The target is a bacterial Phage-Barnase-EndoU-ColicinE5/D-RelE like nuclease 3 domain-containing protein.

Target sequence: MHESVLSRNGVPIRLTDERWAHITEEHCELAGMRLEALETVSNPSRILAGGDGELLAVREISANKHLVVVYREFENDGFIITAFLTSKTKSLNGRTQLWPS

Starting antibody Fv, with heavy (H:) and light (L:) chains each numbered sequentially: VH: EVQLQESGPSLVKPSQTLSLTCSVTGDSVTNNPVSWIRKFPGNKLEYMGYIGYTGRINYHPSLKSRISITRDTSKNQYYLQLNSVTTEDTATYYCASLQDGVWGAGTTVTVSS VL: DIVLTQSPATLSVTPGDSVSLSCRASQSVSFNLHWYQQKSHESPRLLIKYASTLLSGIPSRFSGSGSGTDFTLSINSVETEDFGMYFCQQQYSTPFTFGGGTKLEIK

A model of the two together, with the target as the first chain:
């Protein structure tokens, strides 16, 4: 079963079980945070430009802890690629902010 | 909070273009896509299309040949044009933010000669 | 297009009754199914997003369940203000689609 949420740009963004397993294998601190990742795509504090058309949805989930979800939008849908937690916002702040604009 | 309000004519003649405006007020009017939805007599709801914060457009395939959704971000306004209307286009038209579940009050358009 | 079939078309109840409204999708929409209430001469009001998440300000007597193709809106102890139309809507795939509605009316 593929979960999906609408992005702030109106695009259905999908997350497969296989992709989530891969994400948590590489970022084990995200275990149990699948709904938080989906909520970050649908309700971020900001969206930043990534490389090669990737989008970074960012939301502060607790004091000094930010969830970053990397996704892409295509013509009719999109997909979550990866996610990670960070306390280091300096590199994020250097990226182009796409939303809110 | 975002508030939406539709405006435009209540009567349009067949073969003419229906033009509606969605005026958006609130904290961040460019933050969500604006969708157009209509409700026909008989309570059938139909999604028509949206325009996103990047200007990204999606149209219902059945309307693609005669619909246009545009915006003027400086006025916080979004526009629907529906060309070559028939009596089958008689409906209440809504603009909405589907992400937030916020809808305008709706405007009823009758297509009649 | 993903077809959403709502049943029953009309549900006649007495205030205080508990009811369930069904929505069935022609193909899986995962959890991307939303419930609206629409009363006469009003715009739709979002009650439940993503199958089961109750919006702020909506009474707790409303709840949603289901995933994939089969979804249920439940109202525990219907109140007089609850009478009206109920629509499901999918946002899984464009074009987004609505169900035909269930009319909840007083017996």
């Amino acid at each position: 079963m593929h979960e999906s949420v609408l992005s702030r740009n109106g695009v259905p963004i999908r997350l497969t079980d296989e992709r989530w397993a891969h994400i948590t294998e590489e970022h084990c601190e995200l275990a149990g945070m699948r709904l938080e990742a989906l909520e970050t795509v649908s309700n971020p504090s900001r969206i930043l430009a990534g490389g090669d058309g990737e989008l970074l949805a960012v939301r502060e989930i607790s004091a000094n802890k930010h969830l970053v979800v990397v996704y892409r939008e295509f013509e009719n849908d999109g997909f979550i690629i990866t996610a990670f937690l960070t306390s280091k916002t300096k590199s994020l702040n250097g990226r182009t902010q796409l939303w809110p604009s | 909070e975002v508030q939406l309000q539709e405006s435009g004519p209540s009567l349009v003649k067949p073969s003419q273009t229906l033009s509606l405006t969605c005026s958006v007020t609130g904290d961040s009017v460019t933050n969500n896509p604006v969708s157009w939805i209509r409700k026909f007599p008989g309570n059938k709801l139909e999604y028509m299309g949206y325009i996103g914060y990047t200007g990204r457009i999606n149209y219902h395939p059945s309307l693609k040949s005669r619909i246009s959704i545009t915006r003027d971000t400086s006025k916080n306004q979004y526009y629907l044009q529906l060309n070559s209307v028939t009596t089958e286009d008689t409906a209440t038209y809504y603009c909405a933010s589907l992400q937030d579940g916020v809808w305008g009050a709706g405007t009823t358009v009758t297509v009649s000669s | 297009d993903i077809v959403l079939t709502q049943s029953p078309a009309t549900l006649s109840v007495t205030p205080g009754d508990s009811v369930s409204l069904s929505c069935r999708a022609s193909q899986s929409v995962s959890f991307n199914l939303h419930w609206y209430q629409q009363k006469s001469h009003e715009s739709p009001r979002l009650l439940i997003k993503y199958a089961s998440t109750l919006l702020s300000g909506i009474p707790s007597r409303f709840s949603g369940s289901g995933s994939g193709t089969d979804f249920t809106l439940s109202i525990n102890s219907v109140e007089t203000e609850d009478f009206g139309m109920y629509f499901c809507q999918q946002q899984y795939s464009t074009p987004f689609t609505f169900g035909g509605g269930t009319k909840l009316e007083i017996k």

All structures and binding outcomes described here are computational predictions, and none has been measured.

The first mutant changes L:Tyr92 to Leu in CDR-L3, where the tyrosine packs against target Ser4 and Arg14 and hydrogen-bonds to Arg14 through its backbone. It ranks lower than the parent sequence. Leucine still meets Ser4 but loses Arg14, and although some contacts form elsewhere, other light-chain hydrogen bonds to the target's N-terminal segment disappear. The broad tyrosine ring probably spans a gap that leucine cannot.

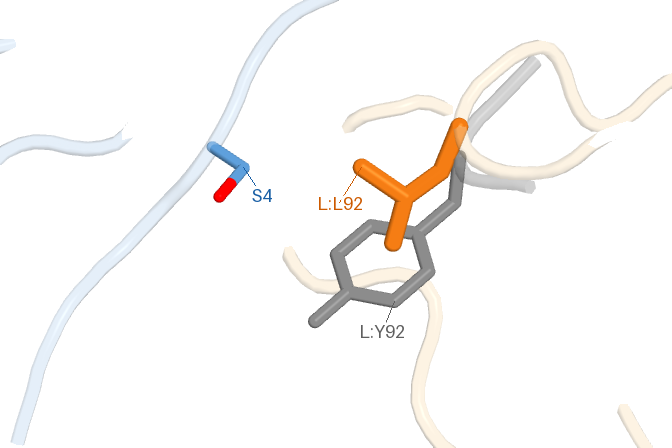
L:Tyr92 to Leu beside target Ser4, with the old binder laid onto the new pose, the old side chain in gray, the new one in orange and target residues in blue. In every panel, a dashed line is a polar contact in that particular model; the description keeps to bonds found in a majority of the models.

In CDR-L1, L:Asn32 hydrogen-bonds to target Ser4. The edit L:Asn32 to Ser is predicted to be beneficial and becomes part of the parent sequence. Serine bonds to the backbone of Ser4, which suggests that a short polar side chain fits well against the main chain of this strand.

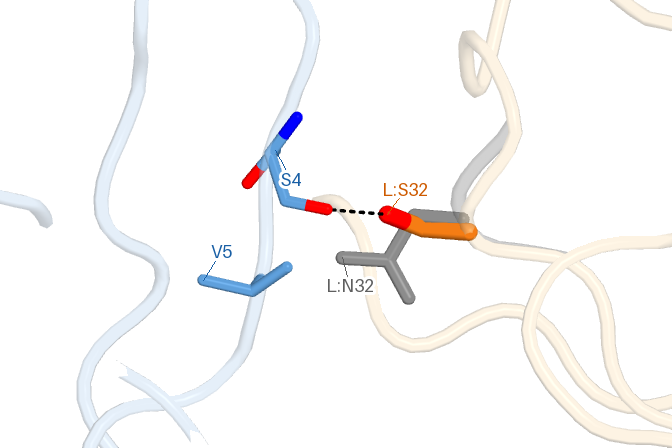
L:Asn32 to Ser, with target Ser4 and Val5.

At the same position, L:Ser32 to Arg replaces the small residue that bonds to the target's Ser4 backbone with a long, charged one. This mutant scores far below the parent sequence. No reliable binding pose emerges, so its contacts cannot be interpreted, but arginine may simply be too large for the space.

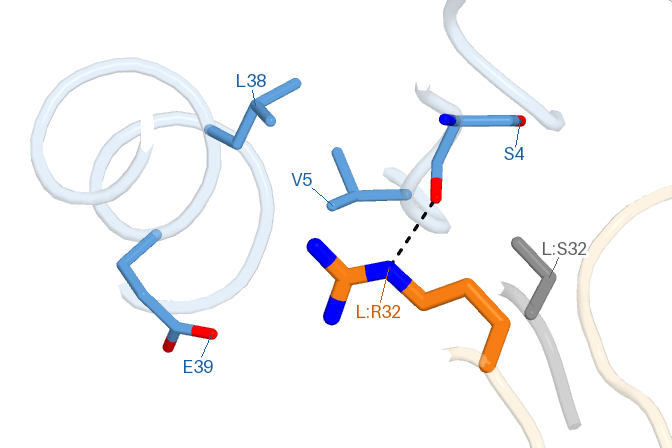
L:Ser32 to Arg, with target Ser4, Val5, Leu38 and Glu39.

L:Phe96 to Leu alters a CDR-L3 residue that rests on target Leu6 and Pro12. The edit is predicted to be deleterious. Leucine only grazes Leu6 and the pose shifts, costing the heavy chain contacts with target Arg8, Asn9 and Gly10. Filling this nonpolar patch with a ring appears to help seat both chains.

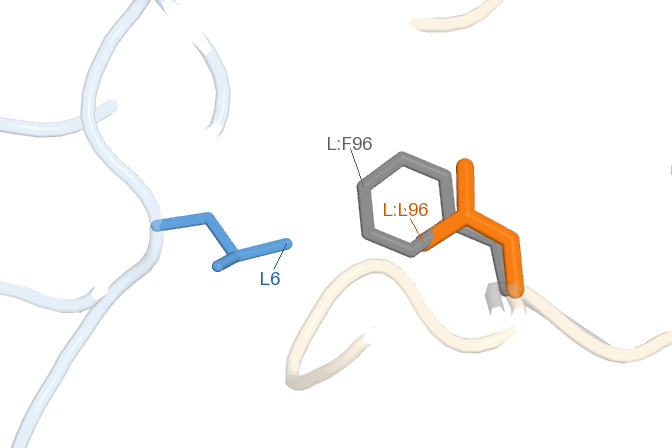
L:Phe96 to Leu near target Leu6, with the old binder laid onto the new pose.

H:Arg56, in CDR-H2, lies against target Val11 and donates hydrogen bonds to the backbone of Phe74 and Glu75. With H:Arg56 to Lys, the design ranks about level with the parent sequence, which keeps its arginine. Lysine preserves the Val11 packing and the bond to Glu75, so a long side chain with a positive tip seems sufficient, even without the bond to Phe74.

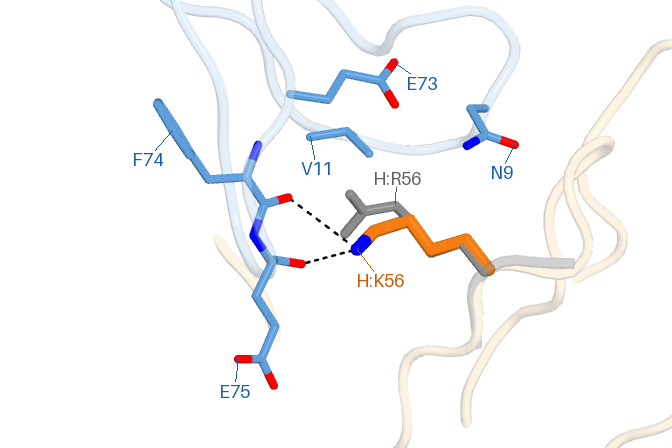
H:Arg56 to Lys, with target Val11, Phe74 and Glu75 among the residues drawn.

H:Gly52 to Tyr puts a large ring at a CDR-H2 position that makes only glancing contact with target Asn9. The mutant ranks far lower. Tyrosine packs on Asn9 and Gly10, but H:Thr54 loses its backbone hydrogen bond to Asn9, H:Pro33 leaves Gly10 and H:Arg56 leaves Val11. The added side chain probably disturbs the close fit of CDR-H2 around this turn in the target.

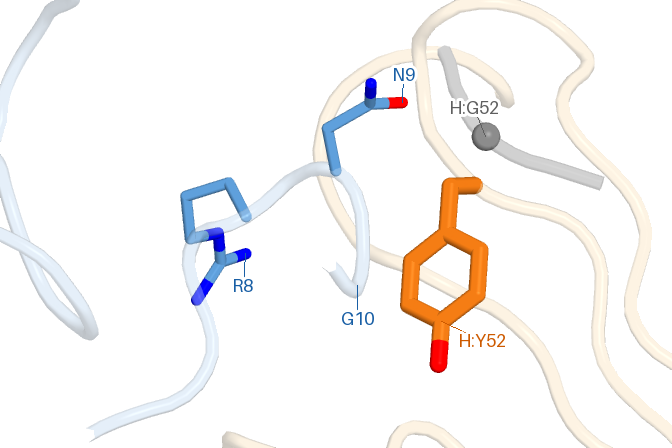
H:Gly52 to Tyr, with target Arg8, Asn9 and Gly10.

The CDR-H1 edit H:Asn32 to Gln lengthens an amide side chain that hydrogen-bonds to target Arg8. It scores below the parent sequence. Glutamine barely reaches Arg8, and despite new contacts nearby, H:Pro33 comes away from Asn9 and Gly10. The extra methylene likely carries the amide out of bonding position.

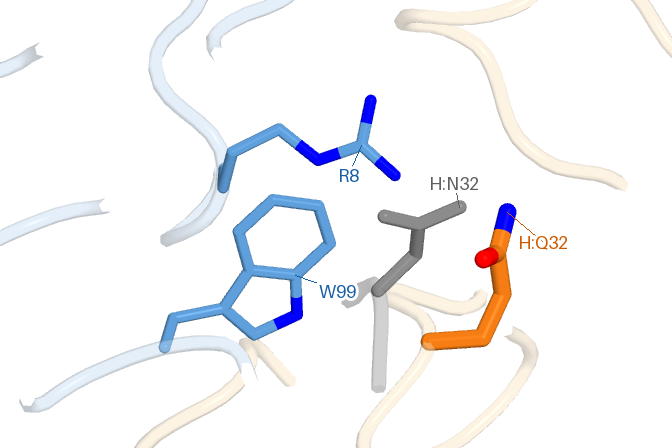
H:Asn32 to Gln, with target Arg8 and Trp99.

Its neighbour H:Asn31 makes a backbone hydrogen bond to target Trp99 and also bonds to Ser101, at the target's C-terminus. H:Asn31 to Tyr is predicted to be neutral and is not kept. Tyrosine gives up these bonds and merely brushes Arg8, while H:Arg56 gains packing on Asn9. The bonds to the target's tail may contribute little, perhaps because water competes well for such peripheral polar groups.

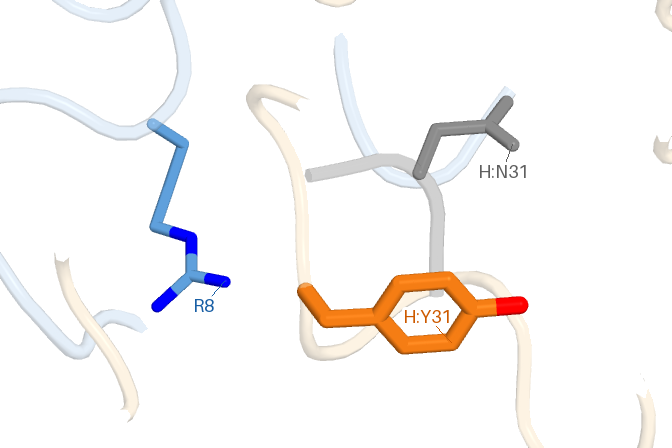
H:Asn31 to Tyr near target Arg8, with the old binder laid onto the new pose.

In CDR-L2, L:Tyr50 to Asn replaces a ring that packs on target Val5 and hydrogen-bonds to the backbone of Leu6. The result ranks far below the parent sequence. Asparagine makes neither interaction and has only a faint contact with Ser4. Tyrosine seems suited to this strand because it both covers a nonpolar side chain and reaches the main chain with its hydroxyl.

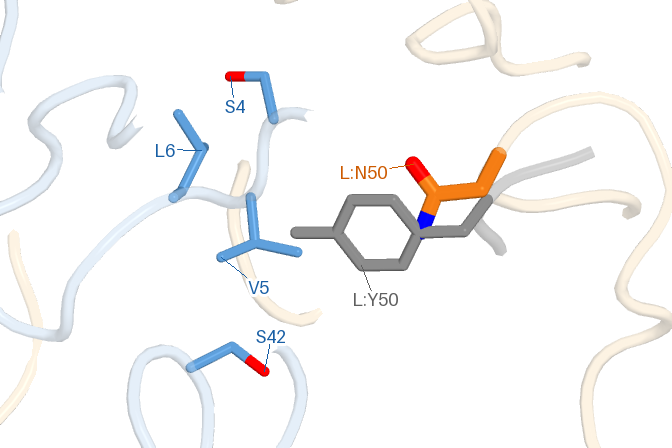
L:Tyr50 to Asn, with target Ser4, Val5, Leu6 and Ser42.

L:Tyr92 to His tries a smaller, more polar ring at the position that contacts target Ser4 and Arg14. This mutant scores below the parent sequence. Histidine packs on target His2 instead of either original partner. Since leucine also loses Arg14 and ranks lower, contact with that arginine is a plausible source of tyrosine's advantage.

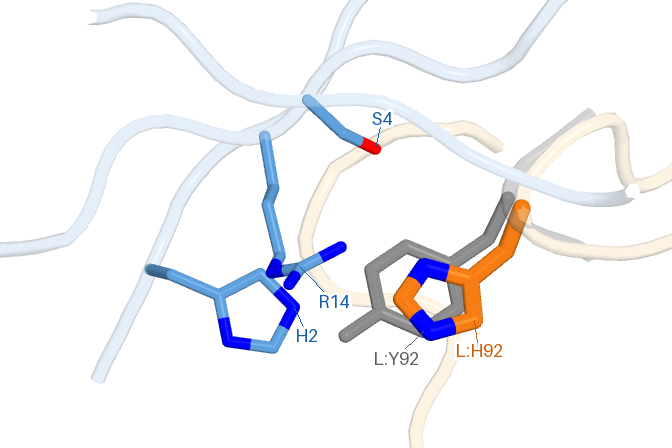
L:Tyr92 to His, with target His2, Ser4 and Arg14.

H:Asp100, in CDR-H3, forms a salt bridge with target Arg8, and H:Asp100 to Asn removes the charge while keeping the shape. The ranking is essentially unchanged, and aspartate stays. Asparagine has no persistent contact with the target, but other packing appears, including H:Leu98 on Leu6 and H:Gln99 on Arg8. These gains may offset the loss, or the salt bridge may be worth little once the cost of stripping water from its charges is paid.

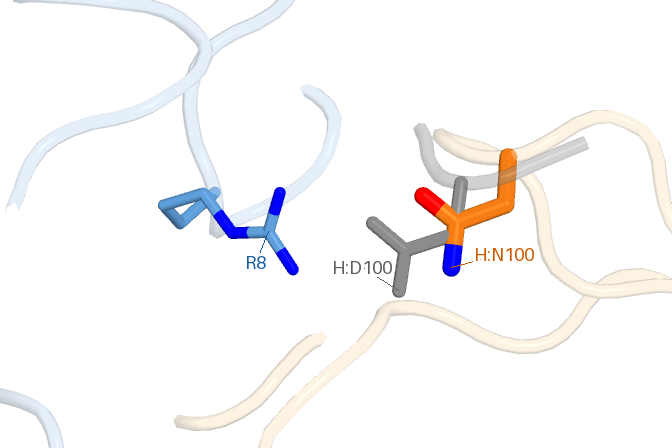
H:Asp100 to Asn, with target Arg8.

H:Thr54 to Tyr enlarges a CDR-H2 residue that packs on target Asn9 and hydrogen-bonds to it through both backbone and side chain. The edit is predicted to be strongly deleterious. Tyrosine makes only marginal contact with Asn9 and Glu73, and new hydrogen bonds elsewhere do not compensate. Threonine's compact hydroxyl side chain probably allows a close grip on Asn9 that a long ring cannot reproduce.

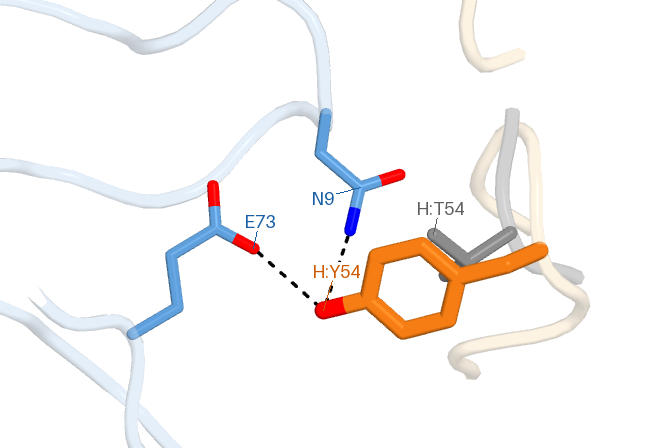
H:Thr54 to Tyr, with target Asn9 and Glu73.

L:Phe31 to Tyr adds a hydroxyl to a CDR-L1 ring that packs on target Glu3. The mutant ranks higher and is carried forward as the new parent sequence. Tyrosine now lies against Met1 and His2 and hydrogen-bonds to the Met1 backbone. The hydroxyl likely gives the ring a polar anchor on the target's N-terminus while preserving its capacity to pack.

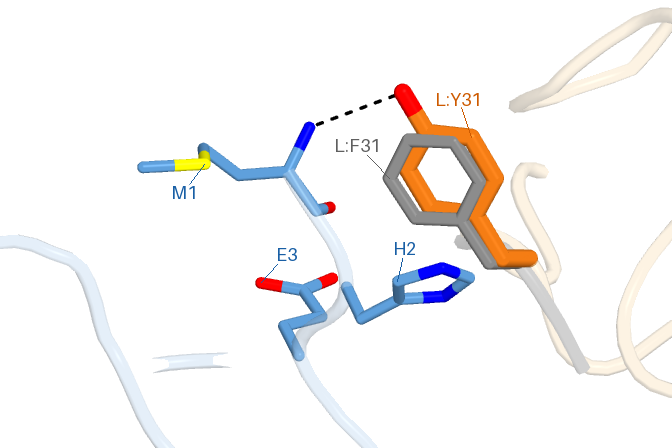
L:Phe31 to Tyr, with target Met1, His2 and Glu3.

In CDR-H3, H:Gln99 packs on target Leu6 and Arg8 in the updated parent sequence. H:Gln99 to Glu, which introduces a negative charge, ranks lower. Glutamate keeps that packing and adds a hydrogen bond to the Gly10 backbone, but the bonds from H:Asn31 to Trp99 and from L:Ser93 to Arg14 are lost. The local contacts do not explain the decline, though partly burying a charge beside Leu6 could be costly even with an arginine nearby.

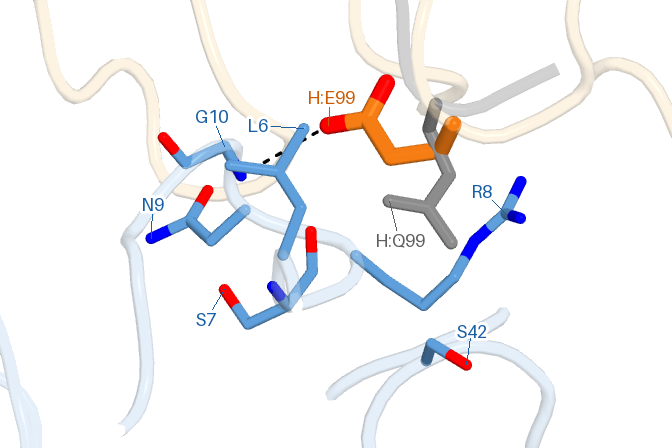
H:Gln99 to Glu, with the target segment from Leu6 to Gly10 and Ser42.

L:Gln91, in CDR-L3, also rests on target Leu6. The edit L:Gln91 to Tyr scores far below the parent sequence. Tyrosine still packs on Leu6, while L:Tyr31 loses its packing on Met1 and L:Ser93 its bond to Arg14. The ring may crowd the surrounding light-chain loops, although the contact changes only partly account for so large a drop.

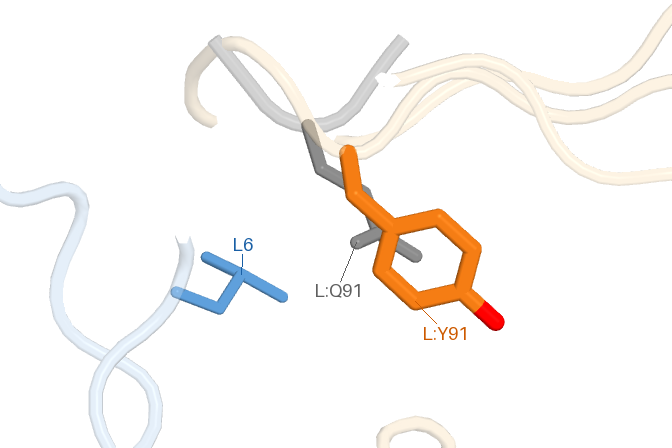
L:Gln91 to Tyr, with target Leu6.

H:Gly52 to Ala adds just a methyl group where glycine skims target Asn9. This edit is predicted to be strongly deleterious. Alanine packs on Asn9, but the adjacent H:Tyr53 loses its backbone hydrogen bond to that residue and its packing on Ile47. Hydrogen bonds gained by the light chain do not make up the difference. As with tyrosine, a side chain here seems to gain its own contact at the expense of its neighbours.

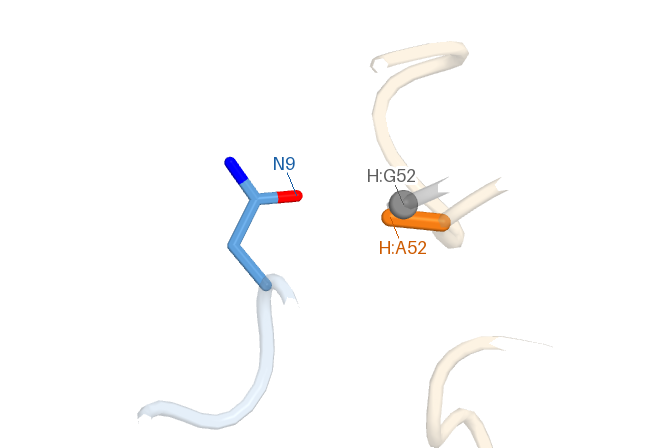
H:Gly52 to Ala, with target Asn9.

L:Ser30 to Tyr replaces a CDR-L1 residue that hydrogen-bonds to the backbone of target Glu3. The mutant ranks lower than the parent sequence. Tyrosine trades that bond for packing on His2, and L:Ser93 loses its bond to Arg14. A short hydroxyl side chain appears better placed to meet the main chain here.

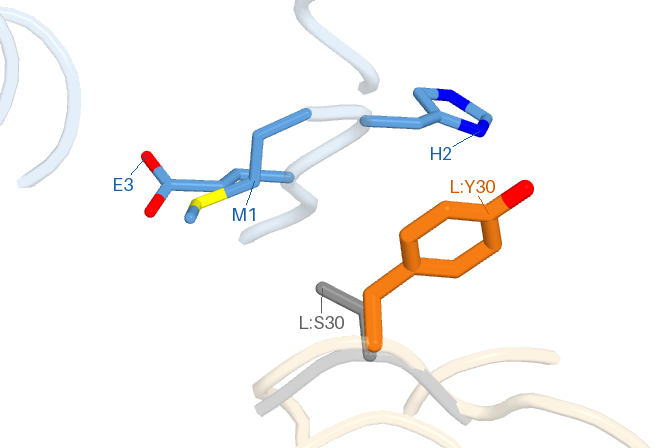
L:Ser30 to Tyr, with target Met1, His2 and Glu3.

H:Gly52 to Ser offers a small polar side chain where glycine lightly contacts target Asn9. It scores below the parent sequence. Serine packs on Asn9 and hydrogen-bonds to it, yet H:Tyr53 loses its own backbone bond to Asn9 along with its packing on Ile47 and Leu98. The new bond may explain why the penalty is milder than for alanine or tyrosine. All three results suggest that the loop needs either the space or the backbone freedom that glycine provides.

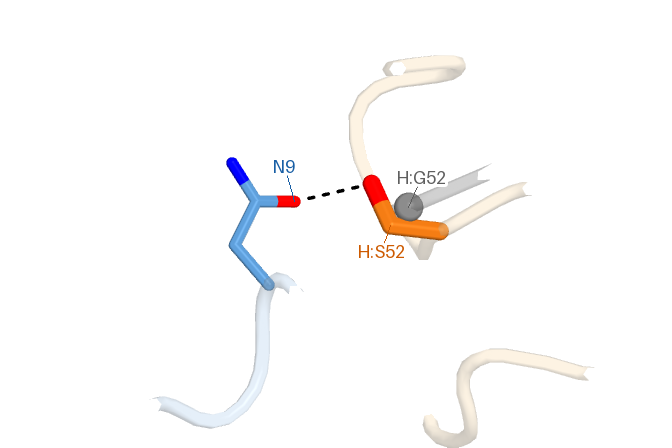
H:Gly52 to Ser, with target Asn9.

The best design overall carries two edits, L:Asn32 to Ser and L:Phe31 to Tyr. It ranks higher than the starting antibody, and its interface is predicted with confidence.

Final sequence: VH: EVQLQESGPSLVKPSQTLSLTCSVTGDSVTNNPVSWIRKFPGNKLEYMGYIGYTGRINYHPSLKSRISITRDTSKNQYYLQLNSVTTEDTATYYCASLQDGVWGAGTTVTVSS VL: DIVLTQSPATLSVTPGDSVSLSCRASQSVSYSLHWYQQKSHESPRLLIKYASTLLSGIPSRFSGSGSGTDFTLSINSVETEDFGMYFCQQQYSTPFTFGGGTKLEIK

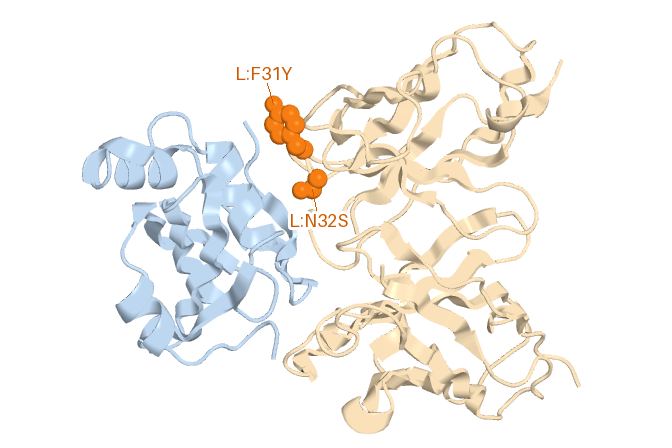
The whole final complex, with the target in pale blue, the binder in pale orange and the side chains that differ from the start as orange spheres.

The predictions favor a binder that follows the target's N-terminal stretch from Met1 to Arg14 and hydrogen-bonds to its exposed backbone. On the light chain, this means small hydroxyl side chains at L:30 and L:32, facing target Glu3 and Ser4, and tyrosines at L:31 and L:50, which combine packing with bonds to the backbone of Met1 and Leu6. They also favor L:Tyr92 against Ser4 and Arg14, L:Phe96 over Leu6 and Pro12, and glutamine at both L:91 and H:99 beside Leu6.

On the heavy chain, the preferred arrangement is a close fit around the target's turn at Arg8 and Asn9. H:Asn32 bonds to Arg8, H:Thr54 grips Asn9, and H:Gly52 appears to let H:Tyr53 settle against Asn9, Ile47 and Leu98. There is more latitude at H:56, where lysine does about as well as arginine, at H:31, which accepts tyrosine, and at H:100, where the charge is dispensable.

The changes to avoid, on these predictions, are a side chain at H:52, bulky residues at H:54, L:30, L:32 or L:91, a longer amide at H:32, a negative charge at H:99, and smaller replacements for the rings at L:50, L:92 and L:96. A new contact appears to help only when the surrounding ones survive it.